Designing a nanobody against an ant Longin domain

The target is a CCZ1/INTU/HSP4 first Longin domain-containing protein from ants (Formicidae), and the sequence used may be just one domain of it.

Target sequence: MTSKFEISLEHFYIFNGTYAKKEGEAKKKILYYYPEKDLDVQIKNIGLSEAIIKFTESFNPGQPCDYCHTHKTRQIYYQPEPNFWMVMVCL

The site combines the target's N-terminal stretch (T2 to L9), a strand surface including F12, I14, L31, Y32, Y34, M86 and M88, and a loop carrying E36. The binder is a nanobody, numbered sequentially rather than by an antibody scheme.

Starting design: QVQLVESGGGLVQPGGSLRLSCAASRSISSLIDVGWYRQAPGKERESVASHLLGRFIVYADSVKGRFTISRDNAKNTVYLQMNSLKPEDTAVYYCTTQELGRRRRSWGQGTQVTVSS

This is the structural model for those sequences.
Amino acid sequence: MTSKFEISLEHFYIFNGTYAKKEGEAKKKILYYYPEKDLDVQIKNIGLSEAIIKFTESFNPGQPCDYCHTHKTRQIYYQPEPNFWMVMVCL
Amino acid sequence: QVQLVESGGGLVQPGGSLRLSCAASRSISSLIDVGWYRQAPGKERESVASHLLGRFIVYADSVKGRFTISRDNAKNTVYLQMNSLKPEDTAVYYCTTQELGRRRRSWGQGTQVTVSS
Repeated sequence: MTSKFEISLEHFYIFNGTYAKKEGEAKKKILYYYPEKDLDVQIKNIGLSEAIIKFTESFNPGQPCDYCHTHKTRQIYYQPEPNFWMVMVCL
Repeated sequence: QVQLVESGGGLVQPGGSLRLSCAASRSISSLIDVGWYRQAPGKERESVASHLLGRFIVYADSVKGRFTISRDNAKNTVYLQMNSLKPEDTAVYYCTTQELGRRRRSWGQGTQVTVSS
């Protein structure tokens, strides 16, 4: 029997930043986004995660971001392959 | 492309129960998510209950404690048990999934749930 966990999820997405090669191609980064939201909301939230990833790397070089705790959320970051990110944002 | 067929909707009195079923055309165990959204007249579709990554269950706050999502992987079927139904639960309920790398979600045709005295 597989364990099931009920969670309070704000959003969950999978993206690869290298898929947006030109300005205006931000939607190409998005491989999966939960729950359904307007595209501009998806791009904004993914952009925030990209900023957090970059900030974390500059502060701890060589240590990829895997967990971030903000005032209102817990954010779990996972990089299964280079440039691919899975981000789960829980309340 | 995954095809989804809902069933089990109907008219029920407040406080009653319904069980929705969703048959999928391929294995649901390989999908990132599978779950239920609903749309009431004049409102945007909203997530009701979802299984994520075969491990996490998410409910809308308005249905917690009353609705239970489950699935039978052998039958490629997802269920939504709806108890203590209220008039505000009246909506078309859609089974849905999004496959990795596809921008659009797959949706069933929907099943009407009406809760009325």

Every structure and outcome here is a computer prediction, not a measurement. Each mutant is made from the incumbent, the best design so far, and compared with it. Edits always refer to the binder, and target residues are identified as such.

Mutant 1. R55G with G101W ranks far lower. Originally, R55 in CDR2 lies against target F5 and pairs backbones with it, while G101 in CDR3 forms a backbone hydrogen bond with target L31. The mutant has no reliable pose, so neither edit can be singled out. The starting design remains the incumbent.

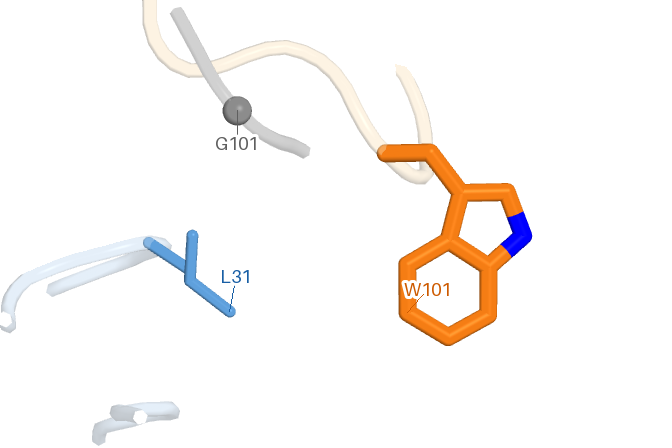
G101W near target L31, with the mutant laid onto the earlier pose; in close-ups the old side chain is gray, the new one orange and target residues blue. Throughout, dashed lines are the polar contacts of just the one model drawn; a bond that most other predictions lack is treated as absent in the text.

Mutant 2. With H51D, predicted affinity rises. The CDR2 histidine merely rests against target K4, whereas aspartate forms a salt bridge with it. R55 also gains a hydrogen bond to the backbone of target S3. The negative charge probably suits this lysine, particularly with framework R71 now close by. This mutant becomes the incumbent.

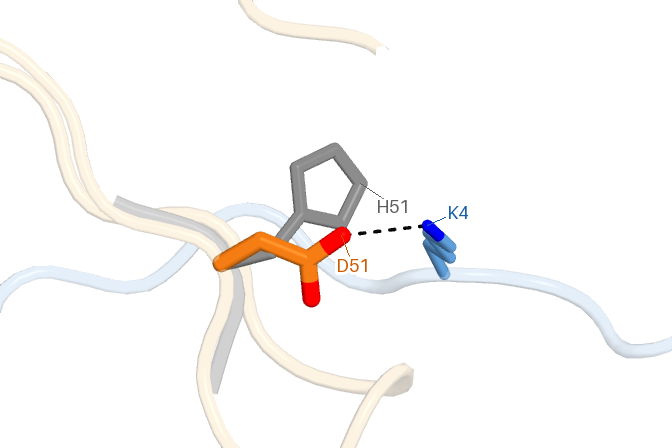
H51D beside target K4.

Mutant 3. F56W and R105N bring a large predicted loss. F56 in CDR2 nestles among target F5, I7 and M88; tryptophan keeps I7 and M88 but loses F5. In CDR3, asparagine gives up the contact R105 makes with target E36. Either the bulkier ring or the lost positive charge could be responsible, and both edits are dropped.

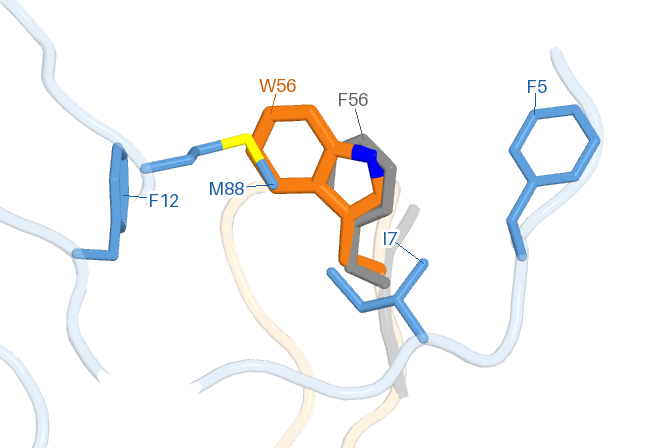
F56W with target F5, I7, F12 and M88.

Mutant 4. D51H plus L100I weakens the modelled interaction. Restoring histidine removes the salt bridge to target K4, which mutant 2 suggests is costly. In CDR3, L100 touches target I14 and L31, while isoleucine reaches only I14; its share of the loss is unclear. The incumbent stays.

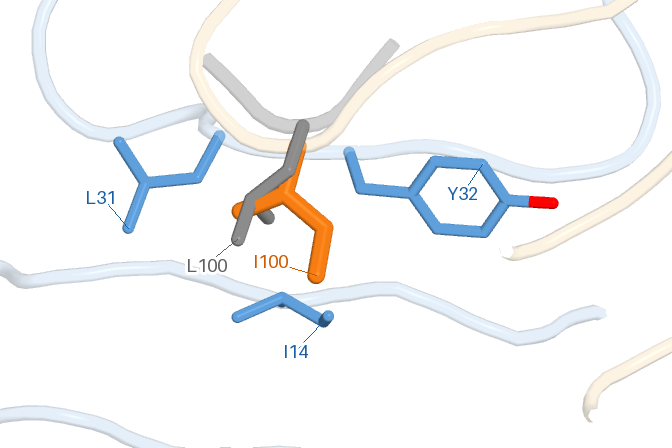
L100I with target I14, L31 and Y32.

Mutant 5. D33E and Y59T leave the ranking about level. The longer CDR1 acid keeps its hydrogen bond to target Y32 and also reaches target Y34. In CDR2, threonine loses the tyrosine's contact with target E6, and S50 loses its hydrogen bond to target Y34. Gains and losses may cancel; neither edit is kept.

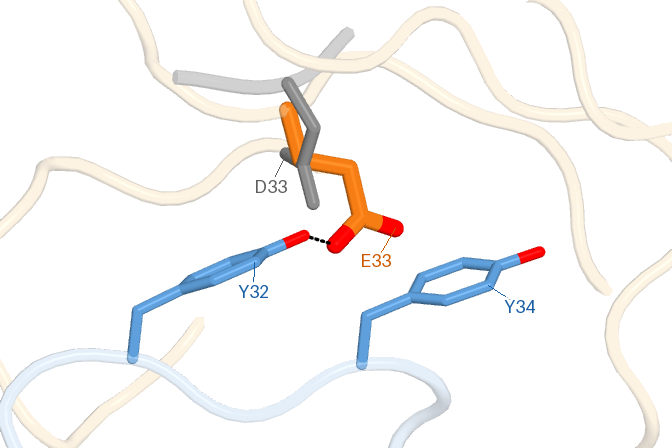
D33E beside target Y32 and Y34.

Mutant 6. L53F with I57L, both in CDR2, barely changes predicted affinity. Phenylalanine retains the leucine's contact with target F12 and adds target Y32, but F56 loses target M88. L57, like I57, touches target K4 and pairs backbones with target F5 and I7, bonds that need no particular side chain. The incumbent is unchanged.

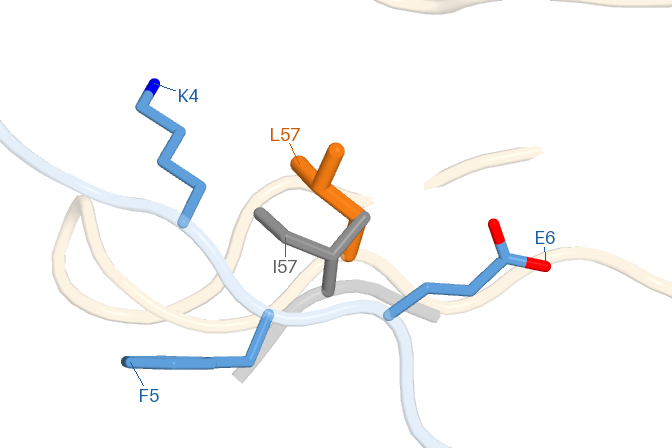
I57L alongside target K4, F5 and E6.

Mutant 7. G54N and G101T are predicted to stabilize the complex. G54 in CDR2 only grazes target K4, whereas asparagine hydrogen-bonds to it. CDR3 rearranges its contacts: T101 loses the glycine's bond to target L31 and L100 disengages, while Q98 and R103 bond to the backbones of target L31 and K28, respectively. Either change could supply the gain, and both enter the new incumbent.

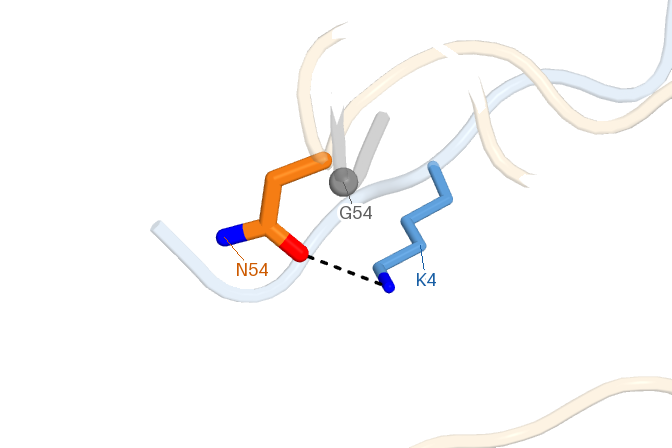
G54N beside target K4.

Mutant 8. N54D ranks about the same. The hydrogen bond to target K4 becomes a salt bridge. With D51 already pairing with that lysine, another negative charge may add little. Asparagine is retained.

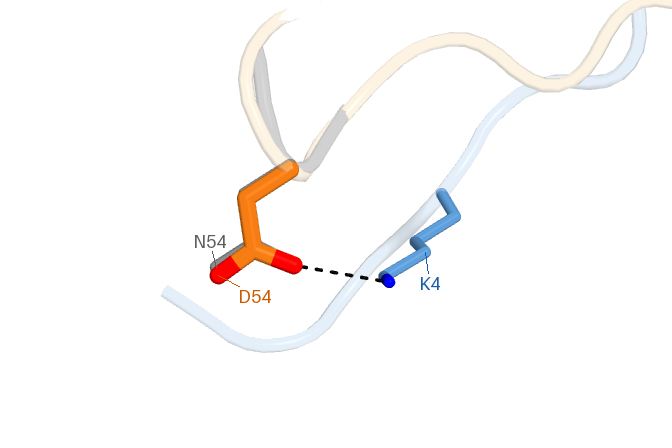
N54D beside target K4.

Mutant 9. Predicted affinity falls sharply with R105L. In the incumbent, R105 only brushes target Y32, and leucine only brushes target E36, so direct contacts explain little. However, Q98 loses its bond to the backbone of target L31, and framework W107 loses target E36. Arginine may help position CDR3, and it stays.

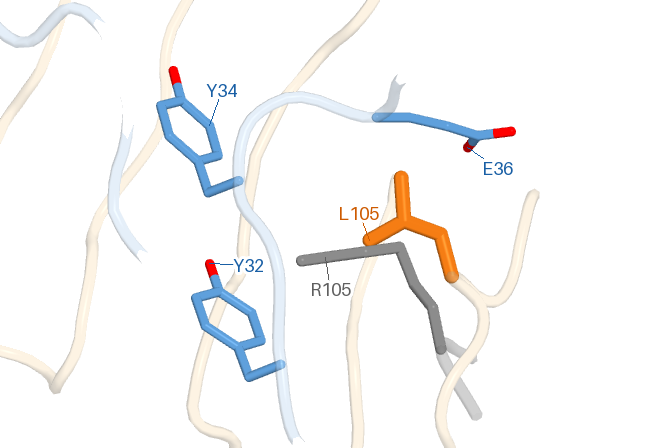
R105L with target Y32, Y34 and E36.

Mutant 10. R55L gives a predicted loss. Leucine preserves both the backbone pairing and the packing with target F5, but lacks the arginine's contact with target M1 and hydrogen bond to the backbone of target S3. A long, hydrogen-bonding side chain seems useful for reaching the target's N-terminus. The edit is discarded.

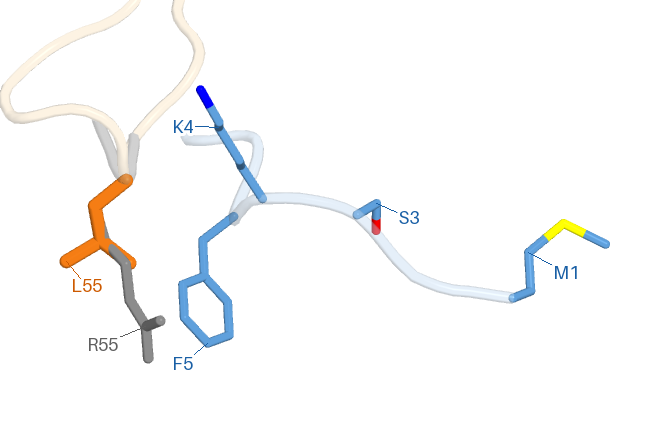
R55L with target M1, S3, K4 and F5.

Mutant 11. Under R55Y and F56I, the modelled interaction gets much weaker. Y55 keeps only the backbone pairing with target F5, and I56 holds target I7 and M88 without F5. Farther away, framework R45 and W107 both lose target E36. Reduced packing around target F5 is a plausible cause, though the edits cannot be separated. The incumbent stands.

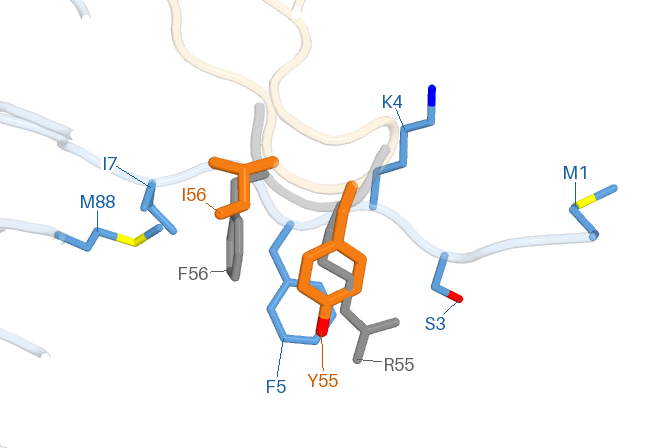
R55Y and F56I with target M1, S3, K4, F5, I7 and M88.

Mutant 12. I32W together with N54Q ranks much lower. In the incumbent, I32 in CDR1 sits against target Y32 and N54 bonds to target K4. Both replacements are larger and might crowd the interface, but no dependable pose emerges to check this. Neither is kept.

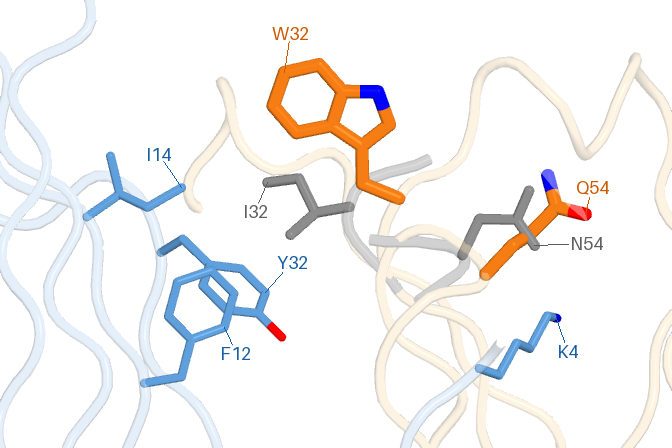
I32W and N54Q near target K4, F12, I14 and Y32, with the mutant laid onto the earlier pose.

Mutant 13. I32Y and I57Y are predicted to destabilize the complex severely. Rings replace the isoleucines that touch target Y32 and K4, including the one whose backbone pairs with target F5 and I7. Extra bulk is again a suspect, but the mutant's placement is too uncertain to say. Both isoleucines stay.

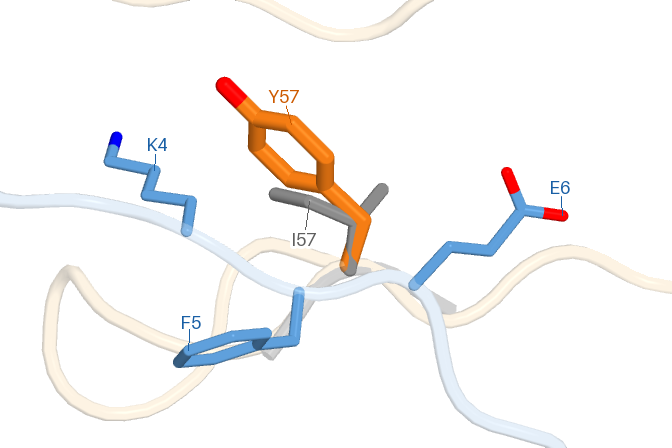
I57Y with target K4, F5 and E6.

Mutant 14. N54Y produces a large predicted loss. Tyrosine hardly meets target K4, and the asparagine's hydrogen bond disappears. Earlier incumbents manage with glycine and no such bond, so size or local backbone shape probably matters too. N54 remains.

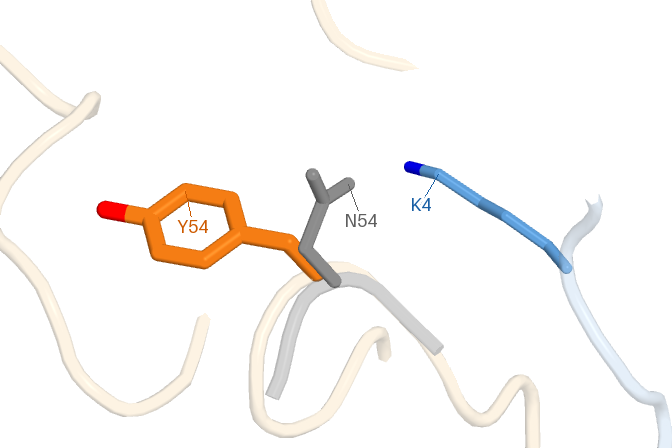
N54Y near target K4.

Mutant 15. With F56D and Y59L, predicted affinity drops steeply. The nanobody adopts a different pose. D56 leaves the phenylalanine's niche among target F5, I7 and M88 and hydrogen-bonds along target T70 to T73, while L59 trades target E6 for glancing contact with target F55 and H71. A charge probably suits the original hydrophobic niche poorly, although Y59L may contribute. The incumbent is retained.

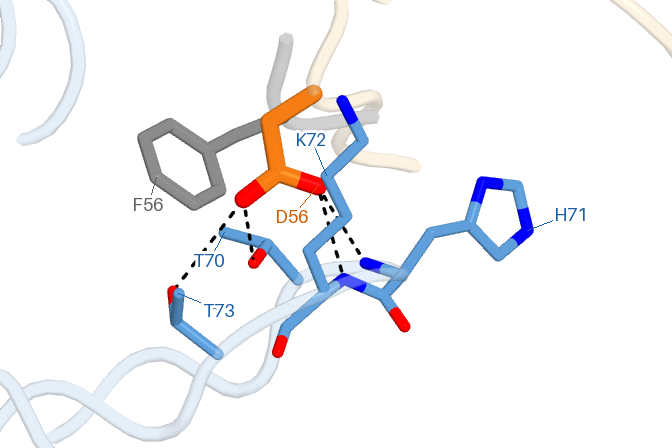
F56D with target T70, H71, K72 and T73, with the old binder laid onto the new pose.

Mutant 16. I32L plus R55N ranks lower. Leucine touches target Y32 just as isoleucine does. N55 keeps the backbone pairing with target F5 but loses the packing on target M1 and F5 and the bond to target S3. This echoes mutant 10 and points toward position 55, without clearing I32L. Both are set aside.

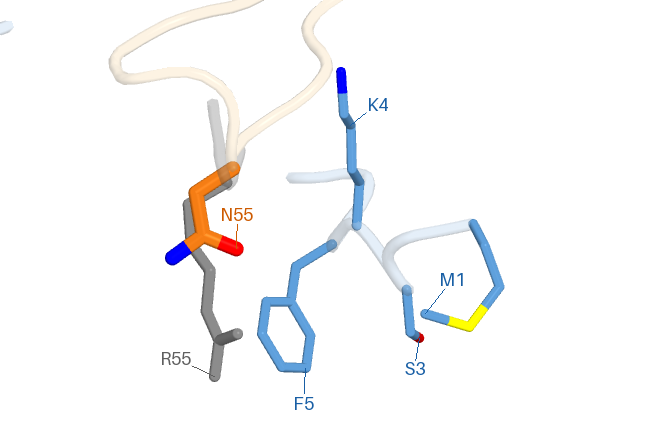
R55N with target M1, S3, K4 and F5.

Mutant 17. V34I and Y59H strengthen the modelled interaction. Y59 only leans on target E6, whereas histidine hydrogen-bonds to it, a natural pairing with an acid. Neither V34 nor I34 in CDR1 steadily touches the target, so any effect there is probably indirect. I32 gains target I14 and Y37 gains target Y34, while S50 loses its bond to that tyrosine. Credit cannot be divided, and both edits are kept.

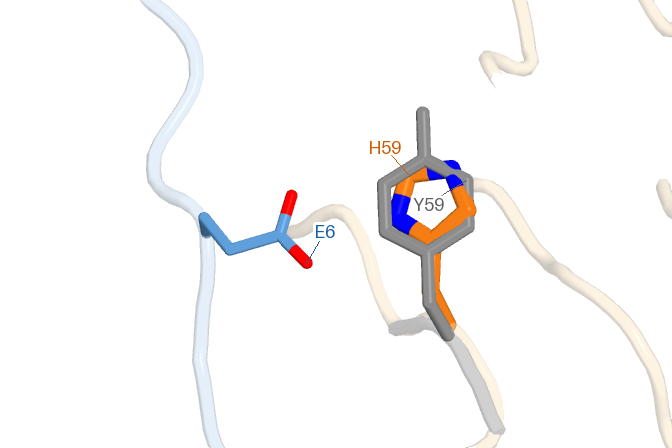
Y59H beside target E6.

Mutant 17 is the best design overall. It carries V34I, H51D, G54N, Y59H and G101T, ranks far higher than the start, and has a confidently predicted interface.

Final design: QVQLVESGGGLVQPGGSLRLSCAASRSISSLIDIGWYRQAPGKERESVASDLLNRFIVHADSVKGRFTISRDNAKNTVYLQMNSLKPEDTAVYYCTTQELTRRRRSWGQGTQVTVSS

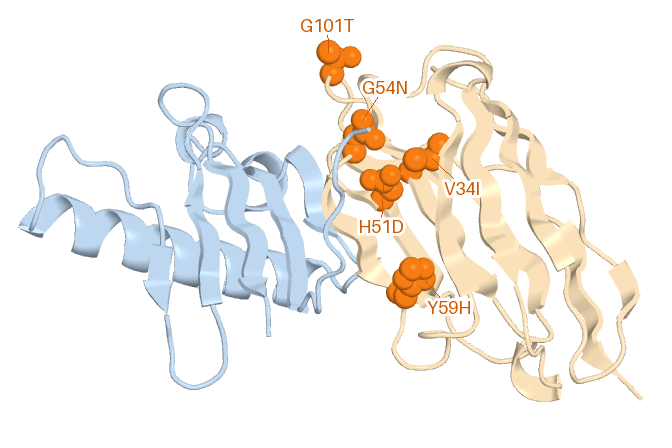
The final complex, with the target pale blue, the binder pale orange and side chains that differ from the start as orange spheres.

The predictions favor a CDR2 that pairs its backbone with target F5 and I7 through positions 55 and 57. They favor arginine at 55, phenylalanine at 56 against target F5, I7 and M88, and hydrophobic residues at 53, 57 and 58. Charged target residues are best met by polar partners: aspartate at 51 and asparagine or aspartate at 54 for K4, and probably histidine at 59 for E6.

Elsewhere, the favored design covers target Y32 with I32, an acid at 33 and Q98, and target Y34 with Y37, S47, S50 and L52. Y37, R45 and W107 hold target E36, while Q98 and R103 bond to the backbones of target L31 and K28. Arginine is preferred at 105 despite its scant contact.

The clearest things to avoid, each predicted from a single edit, are tyrosine at 54 and leucine at 55 or 105. The predictions also disfavor large rings at 32, 57 or 101 and replacement of F56, though that evidence comes only from paired edits.